# Designing a nanobody against an ABM domain-containing protein

The nanobody covers a surface of its target, an ABM domain-containing protein, where helices, strands and a loop present a mix of hydrophobic, polar and charged side chains. All structures and binding outcomes here are computational estimates, and none has been measured.

Target sequence: MSEIINLQATFIPNEGESFRVKLALDIAIEQVVEEAGCIQYEITEESNDKIVLTEQWASKEDLDAHSKGIAVQDLNESLSALLAEPVKLERS

Starting binder sequence: EVQLVESGGGLVQPGRSLTLSCAASGFSIYIYRMGWYRQAPGKQRELVAAIYSGDTEYADSVKGRFTISRDNAKNSIYLQMNSLRPEDTALYYCAASTRYFGGDYWGQGTQVTVSS

Numbering runs sequentially along each chain, without an antibody scheme. All mutations lie in the binder's recognition loops, CDR1, CDR2 and CDR3. Each design is built from and compared with the reference, the best design so far, which is initially the starting binder.

## Y to N at position 100

Can a small amide replace this CDR3 ring?

Prediction: The effect is negative. Binder Y100 lies against target A9, F11, L75 and V87 and hydrogen-bonds to target Y41 and E55. The mutant cannot be placed reliably, but asparagine is probably too short and polar to do both jobs.

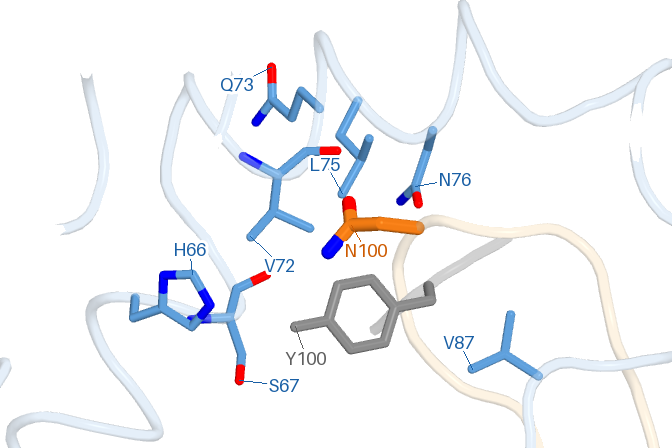
Y to N at position 100, overlaid on the reference pose, with the old side chain gray, the new one orange and target residues, including L75 and V87, blue. Throughout, dashed lines are the polar contacts of just the one model drawn; some don't hold up in repeat predictions, and the text doesn't count them.

## Y to L at position 100, F to Q at position 101

What happens when CDR3 gives up neighboring rings?

Prediction: The effect is negative, and the binding pose is uncertain. Leucine lacks the hydroxyl of binder Y100, while glutamine replaces a ring resting on target N76 and S80. Either could contribute.

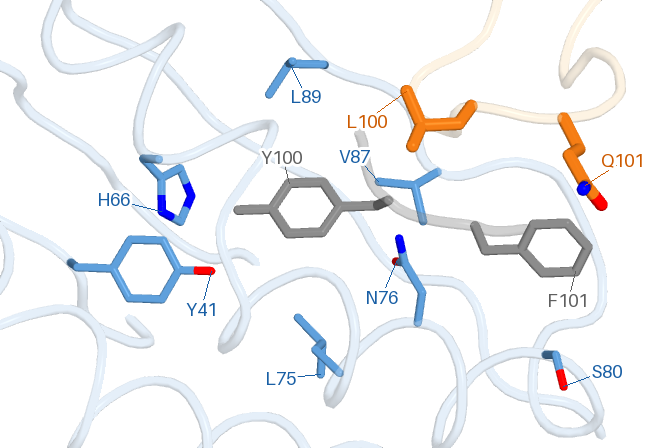
Y to L at position 100 and F to Q at position 101, overlaid near target Y41, N76 and S80.

## R to S at position 99, Y to E at position 105

Does a more acidic CDR3 suit this surface?

Prediction: The pair has a negative effect. Binder R99 forms a salt bridge with target E55 and a hydrogen bond with H66, while binder Y105 leans on target P86. Losing either set might matter, but no dependable pose emerges to tell.

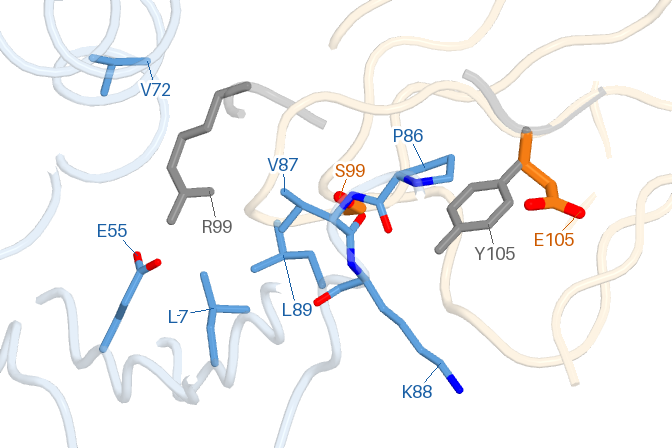
R to S at position 99 and Y to E at position 105, overlaid near target E55 and P86.

## Y to R at position 52, G to F at position 103

How do added charge in CDR2 and bulk in CDR3 fare?

Prediction: Their effect is negative. Binder Y52 hydrogen-bonds to target D64 and S67, and binder G103 only grazes target P86. Arginine may not reproduce those bonds, though the mutant's placement is unresolved.

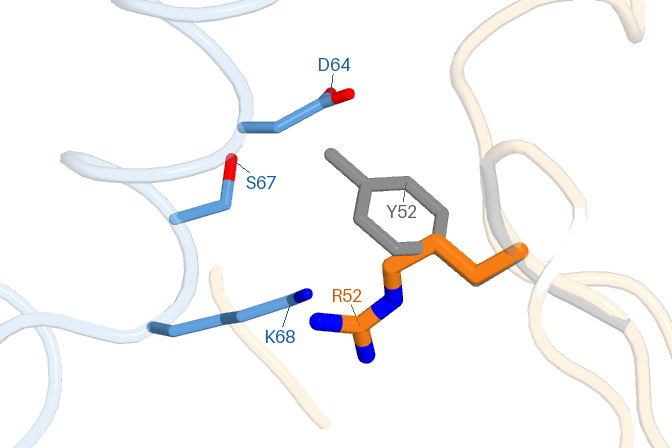
Y to R at position 52, overlaid near target D64, S67 and K68.

## T to D at position 98, G to R at position 102

Can CDR3 take a pair of opposite charges?

Prediction: The outcome is negative, with no trustworthy pose. Binder T98 touches target L89, and binder G102 skims target L83, E85 and P86. Charges may be costly to bury among these mostly nonpolar neighbors.

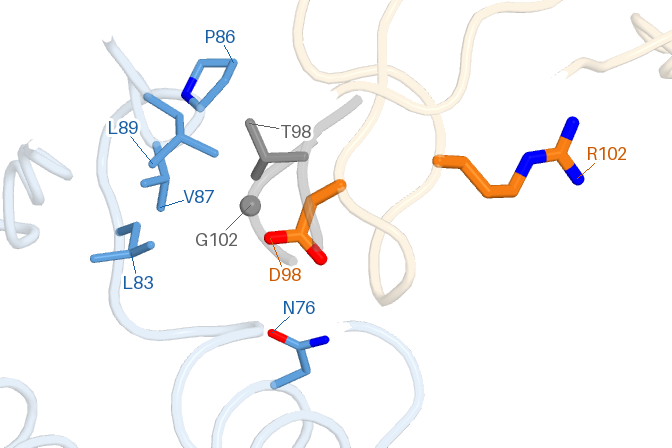
T to D at position 98 and G to R at position 102, overlaid near target L83 and L89.

## Y to L at position 100

What does this leucine do on its own?

Prediction: Its effect is negative, and the binder's placement is unclear. Hydrophobicity alone seems insufficient, since leucine offers neither a flat ring nor a hydroxyl for target Y41 and E55.

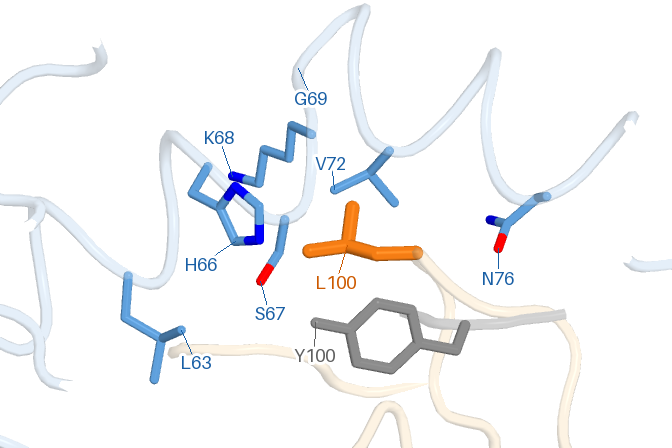
Y to L at position 100, overlaid near target H66, V72 and N76.

## S to Y at position 28, D to S at position 55

What if CDR1 gains a ring and CDR2 sheds a charge?

Prediction: The combined effect is negative. Binder S28 brushes target R91, while binder D55 forms a salt bridge with target K68. Serine cannot keep that bridge, a plausible cost, although the new contacts are uncertain.

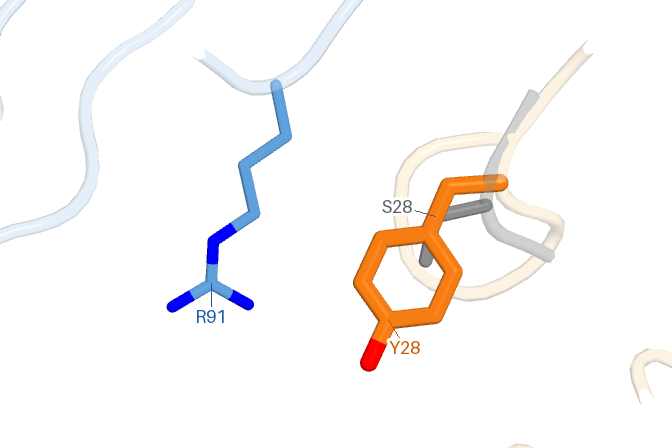
S to Y at position 28, beside target R91.

## F to A at position 101

What follows from trimming this CDR3 side chain to a methyl group?

Prediction: The effect is positive, and this design becomes the reference. Alanine gives up contact with target S80 but still touches target N76 and keeps its backbone hydrogen bond there. The ring appears unnecessary against this polar patch.

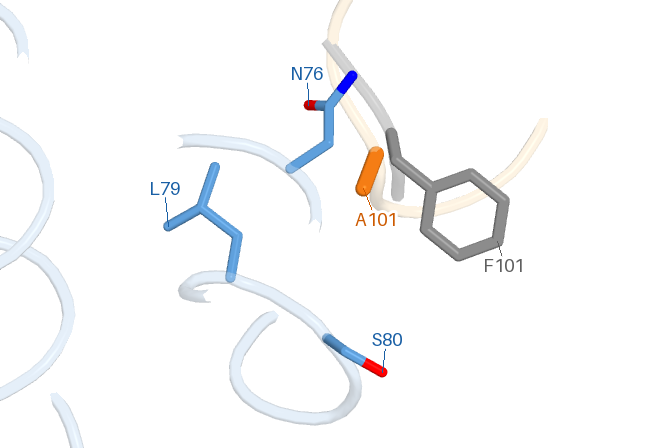
F to A at position 101, beside target N76, L79 and S80.

## S to W at position 28, Y to E at position 30

How does CDR1 respond to a large ring and an acid?

Prediction: The effect is roughly neutral, so the reference stays. Binder E30 trades tyrosine's packing against target K60 and R91 for a salt bridge to R91. Binder W28 loses serine's contact with R91 and finds no stable partner. The changes may offset each other.

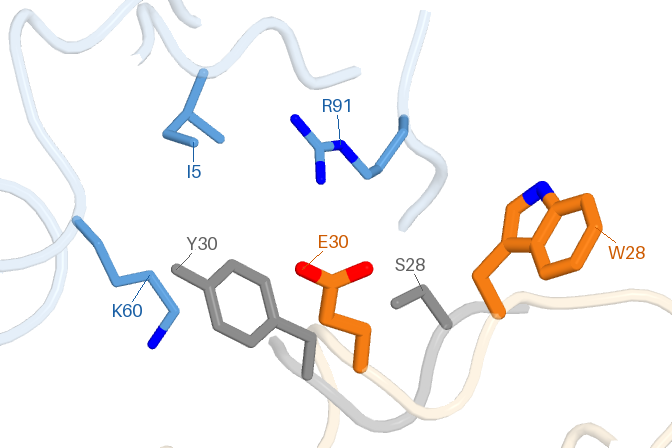
S to W at position 28 and Y to E at position 30, near target K60 and R91.

## I to E at position 31, G to S at position 102

What does extra polarity in CDR1 and CDR3 bring?

Prediction: The net effect is negative. Binder E31 gains a salt bridge with target R91, and binder S102 bonds to the backbone of target V87. However, packing against target E90 and R91 recedes, and binder Y52 and R99 lose hydrogen bonds to target D64 and H66, respectively. The new bonds apparently fail to compensate.

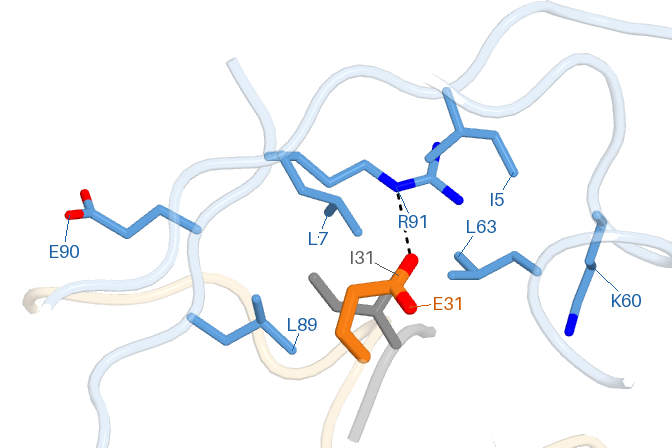
I to E at position 31, near target L7, L89 and R91.

## Y to F at position 30

Does this CDR1 hydroxyl matter?

Prediction: Removing it is essentially neutral, and the reference is unchanged. Phenylalanine rests against target K60 and R91 as tyrosine does, suggesting that the hydroxyl adds little.

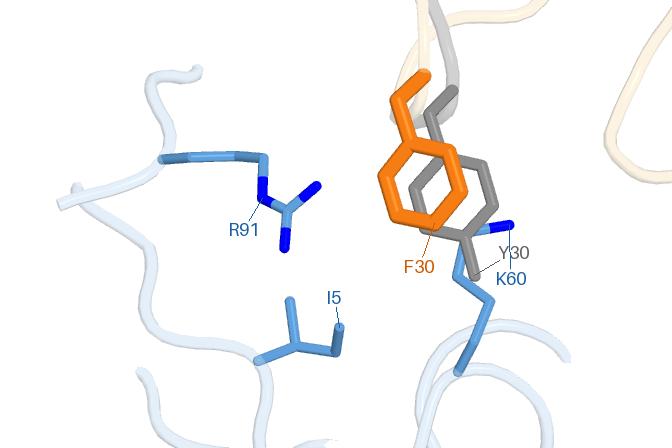
Y to F at position 30, near target I5, K60 and R91.

## Y to D at position 30, R to Y at position 99

What if CDR1 swaps a ring for a charge and CDR3 does the reverse?

Prediction: The effect is positive, and both mutations enter the reference. Binder D30 forms a salt bridge with target R91. Binder Y99 gives up the bridge to target E55 but adds packing against L63 and L89, whose nonpolar side chains plausibly suit a ring. Binder Y52 loses its bond to target D64. Neither mutation can be credited alone.

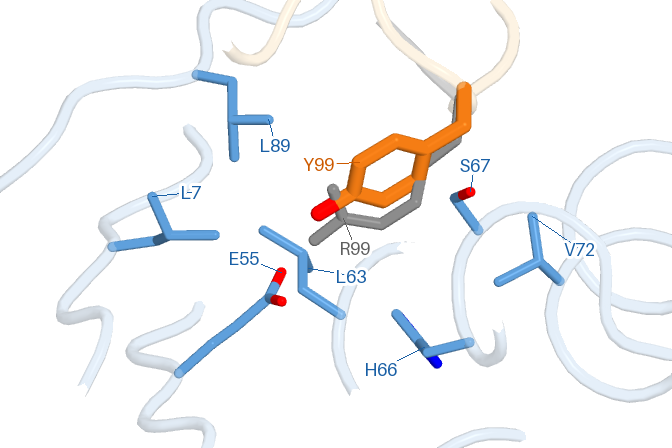
R to Y at position 99, among target E55, L63, H66 and L89.

## I to T at position 31, Y to H at position 100

Can smaller, more polar relatives serve in CDR1 and CDR3?

Prediction: The effect is strongly negative, leaving no reliable pose. Threonine offers less nonpolar surface for target L7 and L89, which binder I31 touches. Histidine probably cannot match tyrosine's reach to target Y41 and E55.

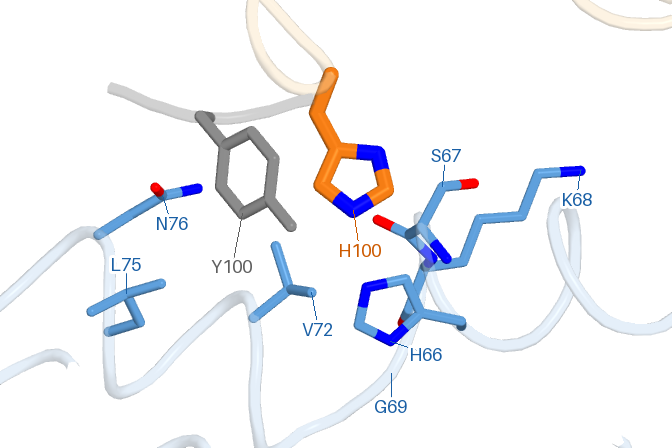
Y to H at position 100, overlaid near target H66, V72 and L75.

## D to T at position 104

Does this CDR3 charge play a part?

Prediction: The effect is about neutral, so the mutation is not kept. Either side chain only skirts target P86, and an added contact between binder I31 and target E90 brings no evident benefit.

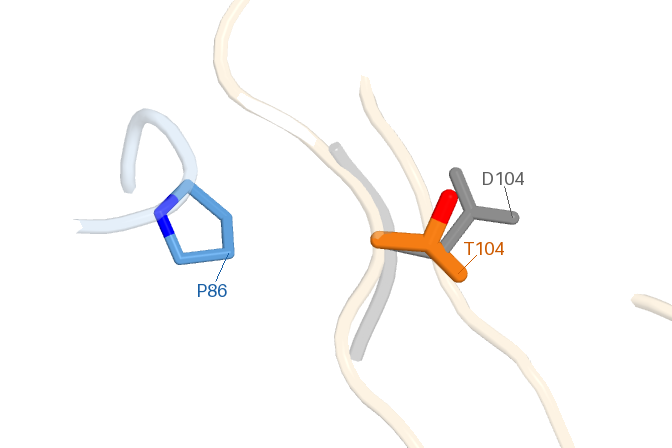
D to T at position 104, beside target P86.

## S to K at position 53, Y to G at position 100

What comes of lengthening a CDR2 side chain and removing one from CDR3?

Prediction: A large negative effect follows, and the pose is undetermined. Glycine has no side chain to supply tyrosine's packing and hydrogen bonds. Lysine may also disturb the bond that binder S53 makes to target D64.

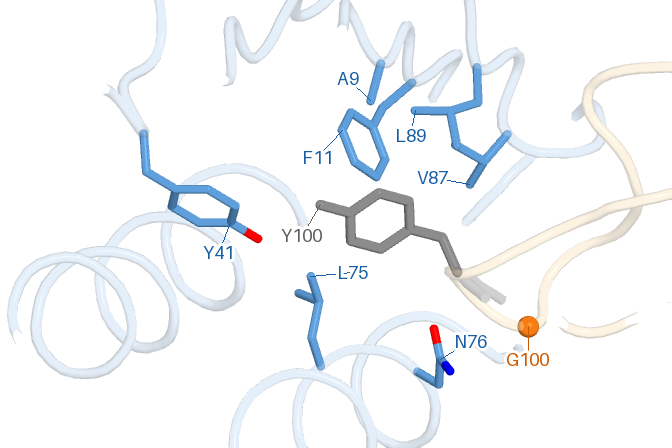
Y to G at position 100, among target A9, F11, Y41 and V87.

## G to I at position 102

How does a branched hydrophobic residue fare here in CDR3?

Prediction: The effect is negative. Isoleucine reaches target L79, L83 and V87, and binder Y99 gains a hydrogen bond to target E55. Yet binder A101 loses both its packing and its backbone bond with target N76, suggesting that the bulk displaces the loop.

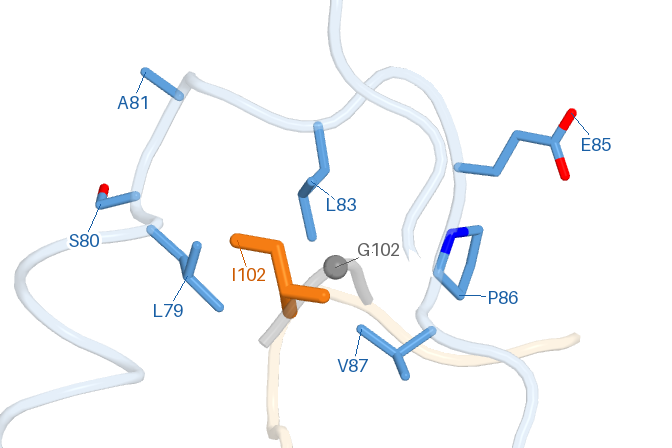
G to I at position 102, near target L79, L83 and V87.

## S to E at position 28, T to S at position 98

What if CDR1 adds an acid and CDR3 drops a methyl group?

Prediction: Together they have a positive effect, giving a new reference. Binder E28 adds a salt bridge to target R91. Binder S98 still touches target L89 and now hydrogen-bonds to the backbone of V87. Elsewhere, binder Y99 gains a bond to target E55, while binder V2 leaves target K88. Either mutation, or both, may be responsible.

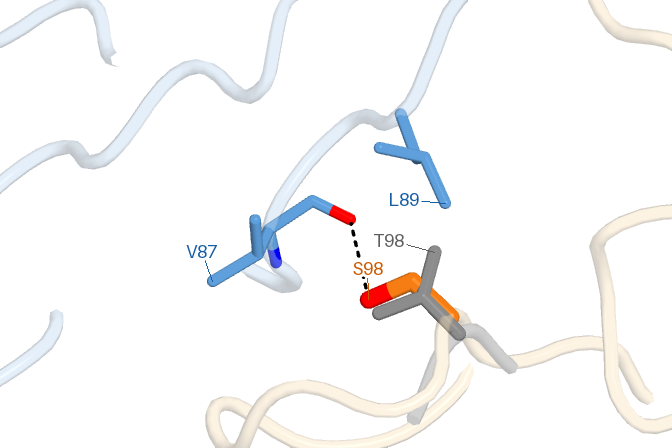
T to S at position 98, beside target V87 and L89.

## Y to I at position 100, D to W at position 104

Does a more hydrophobic CDR3 fit this site?

Prediction: The effect is negative, and the reference stands. Binder I100 touches target F11 and V87 but loses A9, L75 and the hydrogen bonds to Y41 and E55. That is the likelier cause, since binder W104, like the aspartate, hardly meets target P86.

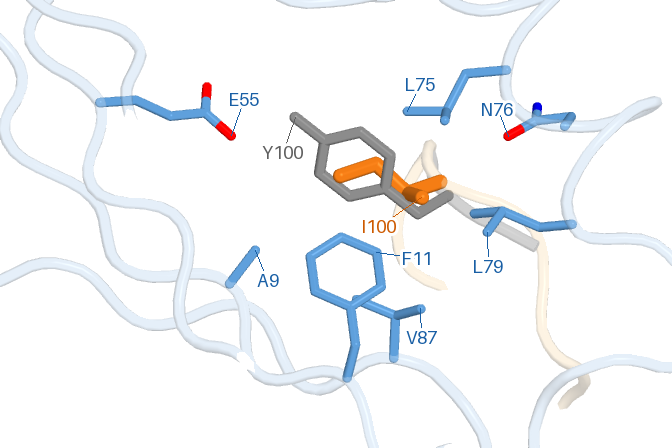
Y to I at position 100, among target A9, F11, E55 and V87.

## The final design and its interface

The best design is predicted to bind far better than the start. It carries S to E at position 28, Y to D at position 30, T to S at position 98, R to Y at position 99 and F to A at position 101.

Final sequence: EVQLVESGGGLVQPGRSLTLSCAASGFEIDIYRMGWYRQAPGKQRELVAAIYSGDTEYADSVKGRFTISRDNAKNSIYLQMNSLRPEDTALYYCAASSYYAGGDYWGQGTQVTVSS

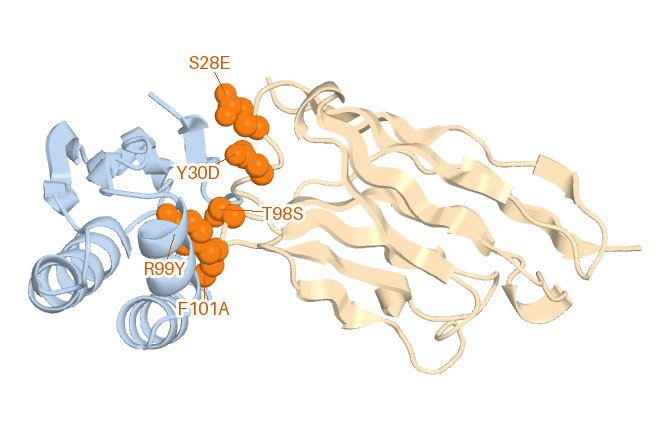
The final complex, with the target pale blue, the binder pale orange and side chains that differ from the start as orange spheres.

The predictions most clearly favor tyrosine at binder position 100, where it combines hydrophobic packing with hydrogen bonds to target Y41 and E55. Around it they favor tyrosine at 99 against the target's helix, a small hydroxyl at 98, alanine at 101 beside target N76, and glycine at 102. In CDR1, they favor acids at 28 and 30 facing target R91, with hydrophobic I31 retained. The choices at 28, 30, 98 and 99 are supported only by paired mutations.

The modelled interface also retains polar links from binder Y52, S53 and D55 to target S67, D64 and K68, respectively. Binder Y32, never varied, bonds to the backbone of target L89, and binder Y105 rests on target P86.

The predictions argue against replacing binder Y100, enlarging G102, or gaining new contacts at the expense of the loop's hold on target N76.